# Antibody replacements at the binding site of a CoA-binding domain protein

This site asks an antibody to cover hydrophobic side chains and exposed loop backbone while also accommodating nearby lysines and polar groups, which are costly to bury without a partner. The target is a CoA-binding domain-containing protein from Bacillota, and the binder is an antibody Fv. All structures and binding effects here are computed, and none is measured.

Target sequence: MDYVEEALKRKVWAVVGATDTKEKFGYKIYKNLKLSGYTVYPVNPHYQSVDGDICYESLLKLPVLPEVVDMVVSPKIGDKFVEEAAKLGVDIIWFQPGAESEELVNKAKNLGLNVVYNTCVMIESDKRK

Starting design: VH: QVQLVQSGAEVKKPGSSVKVSCKASGGNFRISGIHWVRQAPGQGLEWMGGILPVFDSTDYNQRFKGRVTITADESTSTAYMELSSLRSEDTAVYYCARAESNFVDGLGLQYWGQGTLVTVSS VL: DIVMTQTPLSLSVTPGQPASISCRSSQSNPNGNAPIIPHWYLQKPGQSPQLLIYFVSDRASGVPDRFSGSGSGTDFTLKISRVEAEDVGVYYCMQSLPLPLTFGQGTKLEIK

This is the structural model for those sequences.
């Protein structure tokens, strides 16, 4: 919770689990962050593009270091991306509701990441508009 | 911990409607996915639909052809499922179940209510 | 809709012996790219379903380690290394990736 304000102040984000399926929250979150003025990179190994933007298969392939990684994948899938975020020295990792597990949150903290969970980025962003 | 407590059994006539409640405690109701699953006597499980309360975002199984309405009341942490134009084949136990959220694909249904028997008979 | 097909539909096991239940999905990558990651439920007689295994292979809280899940692509398996009397009930696999959520037909496990 302490890191919600800090995350929203950052400029460069990656959305792990961004999709091109408009009904899914991976798309809605990605689109919402772009429309809110953040620089956002979609990360999903199953897509070549999301909302017309180049989609990357991993955080390691991004052209810049994201300050915030927003996790919109199950904990099982997210495990490797937590490791990638830590390797890159990402400042904040934000697990959307359902992306976290106790084990994965503890892993992220032990790897030195600042963690946000149990709240949605769109909800927290809307509160501050 | 998370608990889901449903309203009691109901006996209904064909052509009427039933509204089953599911009161949640524990966890964060606003961001939880609340789903409805029914089970006819001696049969398997059938998903009816779900809701994400914070956005009033609903999804329905097309099998029910608009007979199902799912709603949520954040002030009471209660979800509702209303099934209209009841038929005898709608006799079933109706369960509510909670996914951690509908924000992330592929989540399981972690917590289940006790079930509500709805009997449709003339 | 994704069809989840379970085999066998009924299983009678001597206590202490292993049991295995298969679940096959009609597609491996619904929505074009995302894999199926099913969950397993146990419904004991007269009870609500309870989550047993989630994300293919992860045991839910309180589930004994004699239960294990495995699989990938379209083929998934639930194994019970040593069946006990309390394991009686109906086992369901479920996918939740694309809507609608779909369950297998169920596998009834009985003690011989």
């Amino acid at each position: 919770m302490d890191y919600v304000e800090e995350a929203l102040k950052r400029k460069v984000w990656a959305v792990v689990g961004a999709t091109d399926t408009k009904e899914k929250f991976g798309y809605k979150i990605y689109k919402n962050l772009k429309l809110s003025g953040y620089t956002v990179y979609p990360v999903n190994p199953h897509y070549q593009s999301v909302d017309g933007d180049i989609c990357y298969e991993s955080l390691l392939k991004l052209p810049v270091l994201p300050e915030v990684v927003d996790m919109v994948v199950s904990p099982k899938i997210g495990d490797k991306f937590v490791e990638e975020a830590a390797k890159l020295g990402v400042d904040i990792i934000w697990f959307q509701p359902g992306a976290e597990s106790e084990e994965l949150v503890n892993k992220a903290k032990n790897l030195g990441l600042n963690v946000v969970y149990n709240t949605c980025v769109m909800i927290e962003s809307d509160k501050r508009k | 911990q998370v608990q889901l407590v449903q309203s009691g059994a109901e006996v209904k006539k064909p052509g009427s409607s039933v509204k089953v409640s599911c009161k949640a405690s524990g966890g964060n109701f606003r961001i939880s996915g609340i789903h409805w699953v029914r089970q006819a006597p001696g049969q398997g499980l059938e998903w009816m639909g779900g809701i994400l309360p914070v956005f009033d975002s609903t999804d329905y199984n097309q099998r029910f052809k608009g007979r199902v309405t799912i709603t949520a009341d954040e002030s009471t942490s209660t979800a509702y499922m209303e099934l209209s134009s009841l038929r005898s084949e709608d006799t079933a136990v109706y369960y509510c179940a909670r996914a951690e959220s509908n924000f992330v694909d592929g989540l399981g249904l972690q917590y289940w209510g006790q079930g509500t028997l709805v009997t449709v008979s003339s | 809709d994704i069809v989840m097909t379970q085999t066998p539909l009924s299983l009678s096991v001597t206590p202490g012996q292993p049991a295995s239940i298969s679940c096959r999905s009609s597609q491996s990558n619904p929505n074009g790219n995302a894999p199926i990651i099913p969950h397993w439920y146990l419904q004991k007689p007269g009870q609500s379903p309870q989550l047993l295994i989630y994300f293919v292979s992860d045991r839910a809280s309180g589930v004994p380690d004699r239960f294990s899940g495995s699989g990938s692509g379209t083929d998934f398996t639930l194994k019970i290394s040593r069946v006990e009397a309390e394991d009686v009930g109906v086992y369901y696999c479920m996918q939740s990736l694309p809507l609608p959520l779909t369950f297998g037909q169920g596998t009834k496990l009985e003690i011989k």

Numbering is sequential along each chain, and antibody residues are marked VH or VL.

In the starting model, VH Phe55 and VH Phe103 lie against target Phe25, while VH Ser101 and VH Val104 meet the target loop from Pro97 to Ala99. VH Asp105 and VL Asp58 form salt bridges with target Lys24 and Lys76, respectively, and CDR-L1 rests on target His46. Each design is compared with the baseline, meaning the best design so far.

## Isoleucine in place of VH Val104

With this replacement, the design is predicted to bind about as well as the baseline. Both side chains contact target Val72, Val73, Ser74, Gly98 and Ala99 from CDR-H3, and VH Ile31 picks up target Asn118. The extra carbon seems tolerated but brings no clear benefit, so valine stays.

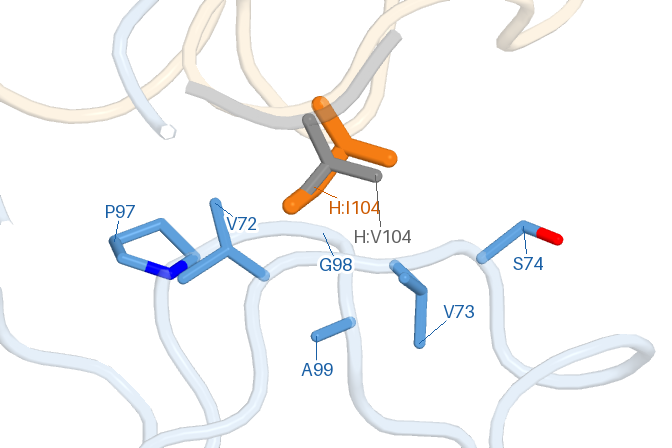
Isoleucine (orange) in place of VH Val104 (gray), with target Val72 to Ser74 and Pro97 to Ala99 in blue. Each close-up shows one of several predicted models, with close polar atoms joined by dashes; only those that persist from model to model count as bonds in the text.

## Threonine in place of VH Val104, tryptophan in place of VH Asp105

Incorporating both is expected to reduce affinity sharply. The design cannot be placed reliably on the target, but threonine adds a hydroxyl where valine packs, and tryptophan removes the charge that pairs with target Lys24. Either could be responsible, and neither is kept.

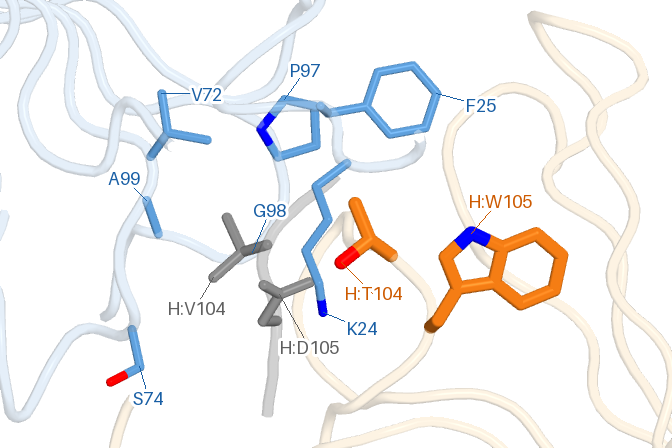
Threonine and tryptophan in place of VH Val104 and Asp105, laid onto the baseline pose near target Lys24, Phe25 and Val72.

## Leucine in place of VH Phe55

The leucine form is predicted to grip the target less tightly. In CDR-H2, phenylalanine lies against target Phe25 and Met122, both in helices. Leucine's placement is uncertain, but a smaller, nonaromatic side chain probably covers this patch less well. Phenylalanine stays.

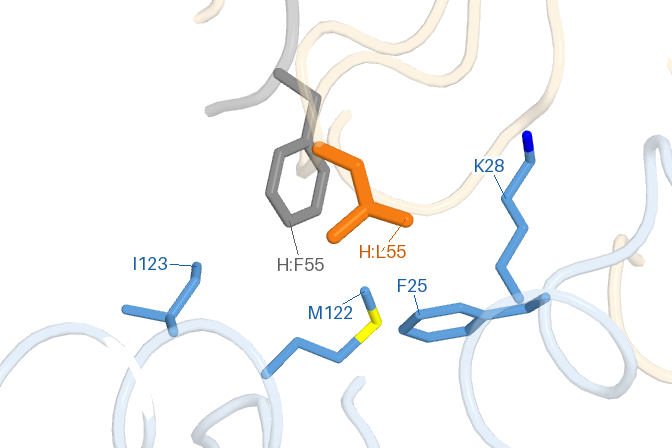
Leucine in place of VH Phe55, with target Phe25, Lys28, Met122 and Ile123.

## Lysine in place of VH Val104

Introduced into the baseline, lysine produces a large loss in predicted binding and is dropped. No dependable pose emerges. A long, charged side chain presumably fits poorly where valine and isoleucine nestle against target Val72, Val73 and Ala99.

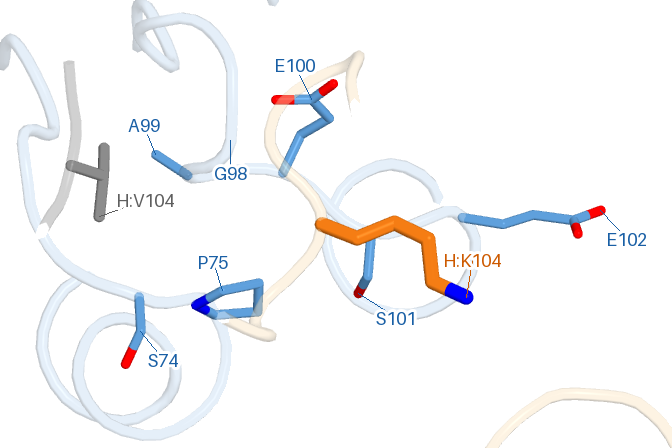
Lysine in place of VH Val104, laid onto the baseline pose near target Ser74, Pro75, Gly98 and Ala99.

## Arginine in place of VH Ser101

If arginine goes in, the baseline remains the better predicted binder. This CDR-H3 serine sits against target Pro97 and hydrogen bonds to its backbone. Arginine is probably too long to reproduce that close approach, although its own contacts are unresolved.

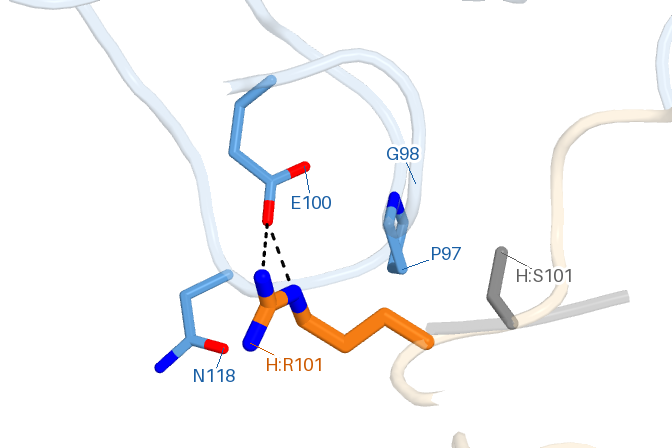
Arginine in place of VH Ser101, with target Pro97, Gly98, Glu100 and Asn118.

## Tryptophan in place of VH Ser101

Incorporating tryptophan lowers computed affinity, so serine stays. Aromatic rings can stack on proline, but no trustworthy pose supports that here. As with arginine, the likely cost is added bulk and the loss of serine's bond to target Pro97.

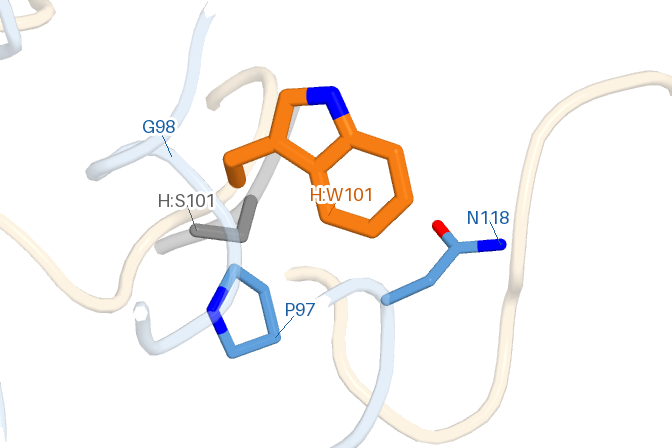
Tryptophan in place of VH Ser101, with target Pro97, Gly98 and Asn118.

## Leucine in place of VL Pro98

The leucine form is predicted to hold the target more tightly and becomes the baseline. Proline at this CDR-L3 position makes no consistent target contact, and leucine only grazes target Thr21 and Lys24. Such light contact hardly explains the gain, though releasing proline's backbone constraint may help.

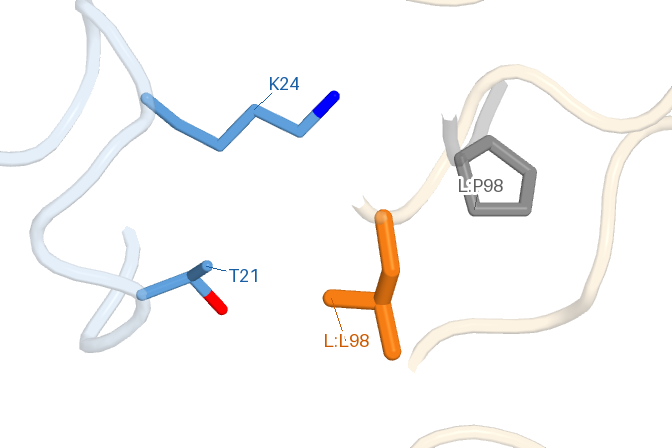
Leucine in place of VL Pro98, with target Thr21 and Lys24.

## Threonine in place of VH Phe103, aspartate in place of VL Ser57

Introduced together, these produce a large loss in modelled binding, and both are dropped. In the baseline, VH Phe103 contacts target Phe25, Pro97 and Cys120, whereas VL Ser57 in CDR-L2 only brushes target Lys76. Losing the ring is a plausible cause, but the pose is uncertain and neither replacement is tested alone.

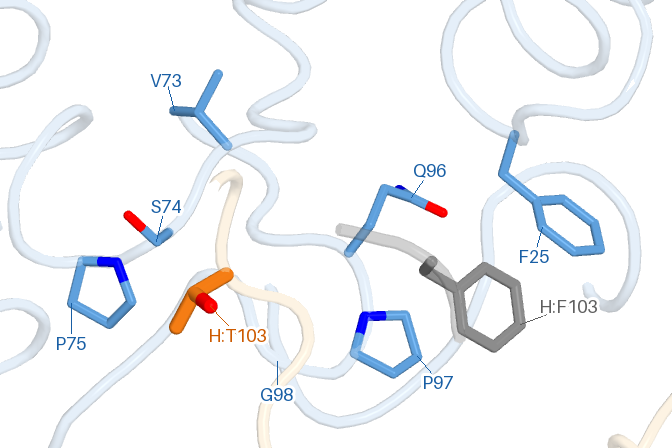
Threonine in place of VH Phe103, laid onto the baseline pose near target Phe25, Gln96 and Pro97.

## Glutamate in place of VL Ala34

With glutamate, the design is predicted to outperform the baseline by a wide margin, and it is carried forward. The CDR-L1 alanine rests against target His46 and Tyr47. Glutamate keeps the Tyr47 packing and adds hydrogen bonds to target Thr19 and Tyr47, while VL Asn33 gains one to the backbone of target His46. The carboxylate apparently reaches polar partners that a methyl group cannot use.

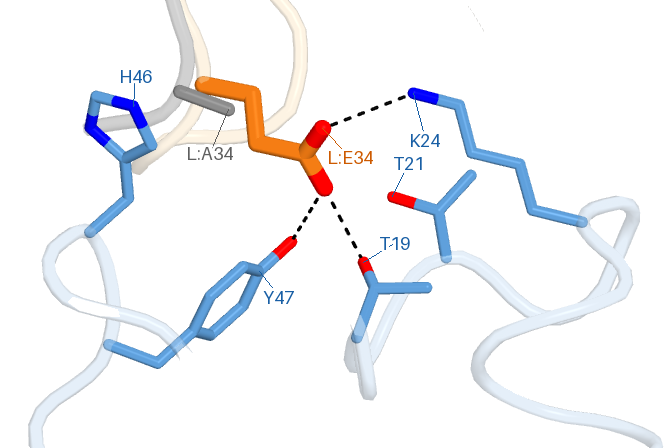
Glutamate in place of VL Ala34, with target Thr19, Lys24, His46 and Tyr47.

## Glycine in place of VL Asn33, glutamine in place of VL Leu97

Incorporating this pair boosts predicted affinity, and both join the baseline. Glycine gives up asparagine's bond to the target His46 backbone and most of its packing against His46 and Tyr47. Glutamine, like leucine, only skims target Lys24.

Nearby, VL Glu34 gains a hydrogen bond to target Asn44, while VL Asn31 loses one to target Thr21. Glycine may let the loop seat the glutamate better, but the credit cannot be assigned to either replacement.

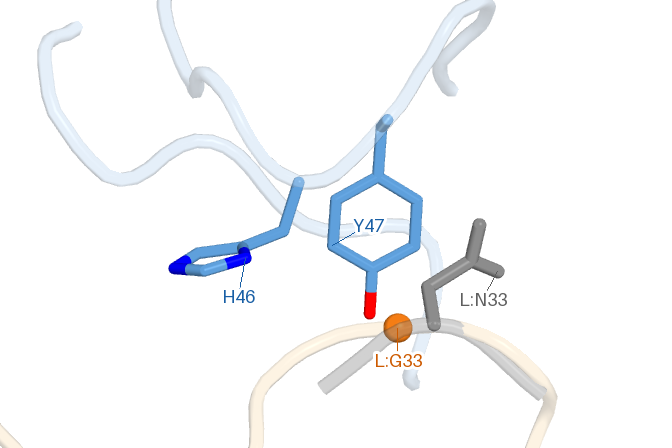
Glycine in place of VL Asn33, with target His46 and Tyr47.

## Glutamine in place of VH Ile31, isoleucine in place of VH Val104

This form is expected to grip less tightly and is set aside. In CDR-H1, glutamine keeps the contact with target Pro97, adds Cys120 and Ile123, and hydrogen bonds to the Cys120 backbone. However, the pose shifts, and VH Ile104 meets target Gly17, Thr19 and Val73, leaving Val72, Gly98 and Ala99.

VH Arg30 gains a salt bridge to target Asp126, VH Phe55 trades target Ile123 for Lys28, and VH Phe103 loses target Pro97 and Cys120. The new contacts seem not to repay the disturbed CDR-H3 packing. Isoleucine alone is about neutral in the starting design, which casts suspicion on glutamine or the combination.

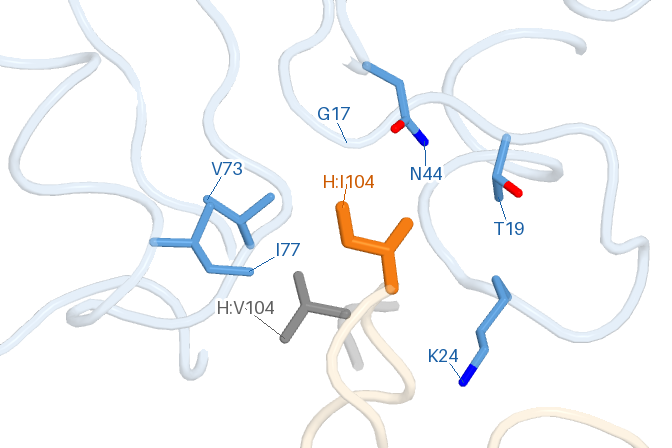
Isoleucine in place of VH Val104, with the old binder laid onto the new pose near target Gly17, Thr19 and Val73.

## Phenylalanine in place of VH Ser101

Introduced into the baseline, phenylalanine causes a large drop in computed binding. The hydrogen bond to the target Pro97 backbone disappears, the ring makes only glancing contact with Pro97 and Gly98, and VH Leu107 comes off target Gly98. Serine stays, and every replacement tried here suggests a need for a small hydrogen-bonding side chain.

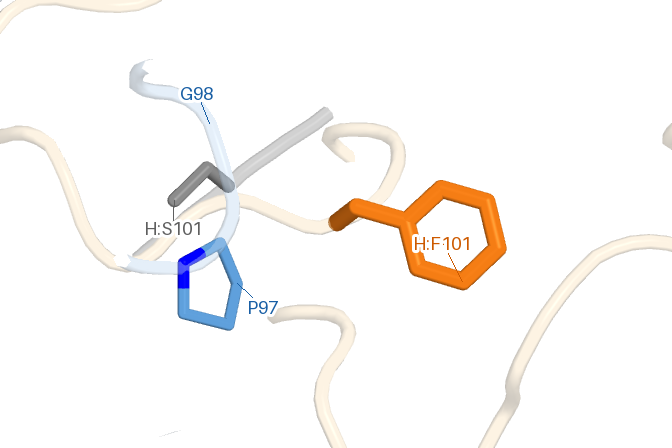
Phenylalanine in place of VH Ser101, with target Pro97 and Gly98.

## Methionine in place of VL Glu34

If methionine goes in, the baseline is still the better predicted binder. Packing against target His46 and Tyr47 survives, but the hydrogen bonds to Thr19, Asn44 and Tyr47 go, as does the salt bridge that glutamate makes with target Lys24 in this baseline. A new bond from the VL Ser96 backbone to that lysine apparently falls short of compensating. Since methionine is similar in size, glutamate's value probably lies in its carboxylate.

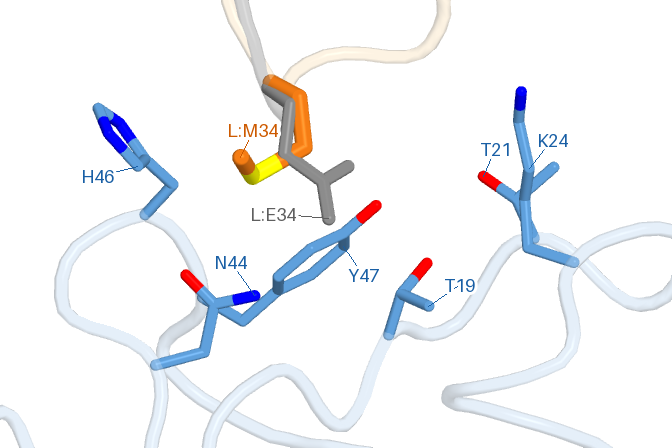
Methionine in place of VL Glu34, with target Thr19, Lys24, Asn44, His46 and Tyr47.

## Leucine in place of VH Asn102, glycine in place of VL Pro35

Incorporating both greatly reduces predicted affinity, so neither is kept. Leucine, like asparagine, scarcely reaches target Phe25, and glycine loses proline's contact with target His46. VH Val104 picks up target Ser74, but VL Glu34 loses its links to target Thr19, Lys24 and Asn44. Proline may hold the neighbouring glutamate in position, although a cost from leucine cannot be excluded.

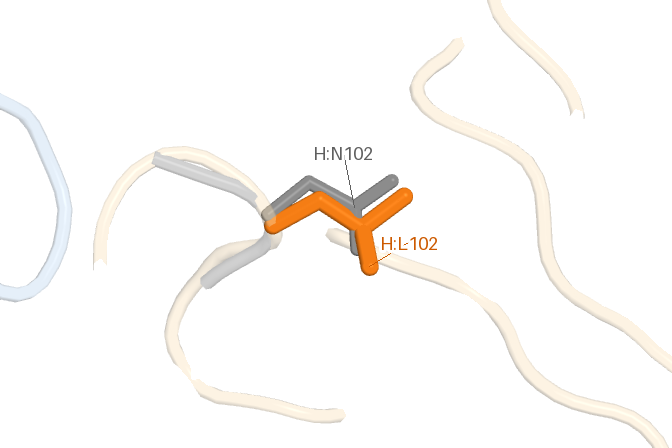
Leucine in place of VH Asn102, with no target residue close enough to draw.

## Proline in place of VL Asn29, asparagine in place of VL Gly33

This form holds the target less tightly in the model, so the baseline stands. Neither residue at VL position 29 makes lasting target contact. The restored VL Asn33 leans on target His46, while VL Glu34 loses its bond to target Asn44. That fits the idea that glycine helps seat the glutamate, though proline could also distort the loop.

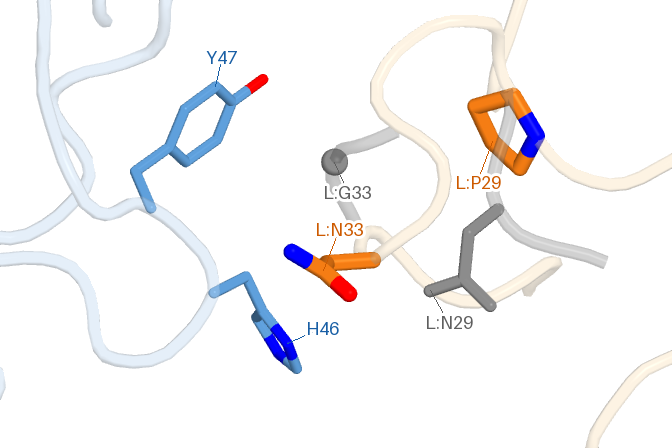
Proline in place of VL Asn29 and asparagine in place of VL Gly33, with target His46 and Tyr47.

## What this target wants from a binder

The best design carries VL Gly33, Glu34, Gln97 and Leu98 with an unchanged VH, and it is predicted to bind far better than the start.

Final design: VH: QVQLVQSGAEVKKPGSSVKVSCKASGGNFRISGIHWVRQAPGQGLEWMGGILPVFDSTDYNQRFKGRVTITADESTSTAYMELSSLRSEDTAVYYCARAESNFVDGLGLQYWGQGTLVTVSS VL: DIVMTQTPLSLSVTPGQPASISCRSSQSNPNGGEPIIPHWYLQKPGQSPQLLIYFVSDRASGVPDRFSGSGSGTDFTLKISRVEAEDVGVYYCMQSQLLPLTFGQGTKLEIK

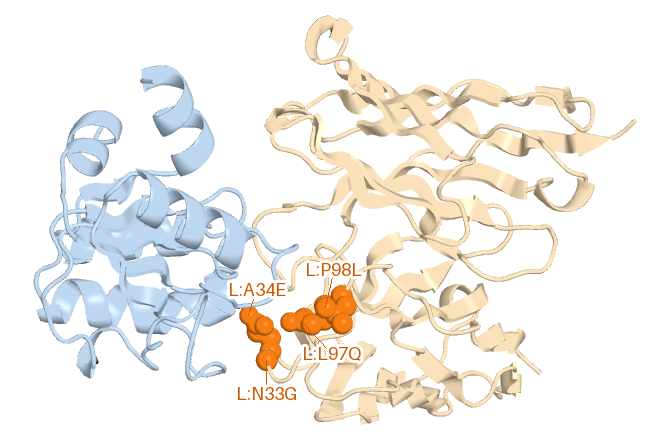
The final complex, with the target pale blue, the binder pale orange and side chains that differ from the start as orange spheres.

On VH, the predictions favor aromatic rings at positions 55 and 103 against target Phe25, though the evidence for 103 comes from a paired replacement. They also favor serine at VH 101 for the target Pro97 backbone and a compact hydrophobic side chain at VH 104. VH Asp105 and VL Asp58 keep their salt bridges to target Lys24 and Lys76, but neither is tested alone.

On VL, the clearest predicted preference is glutamate at position 34, facing target Thr19, Lys24, Asn44 and Tyr47. Leucine is favored at VL 98, while the support for VL Gly33, Pro35 and Gln97 rests on paired replacements.

The predictions argue against bulk at VH 101, lysine at VH 104, removing the VL 34 carboxylate, and adding contacts at the expense of CDR-H3 packing.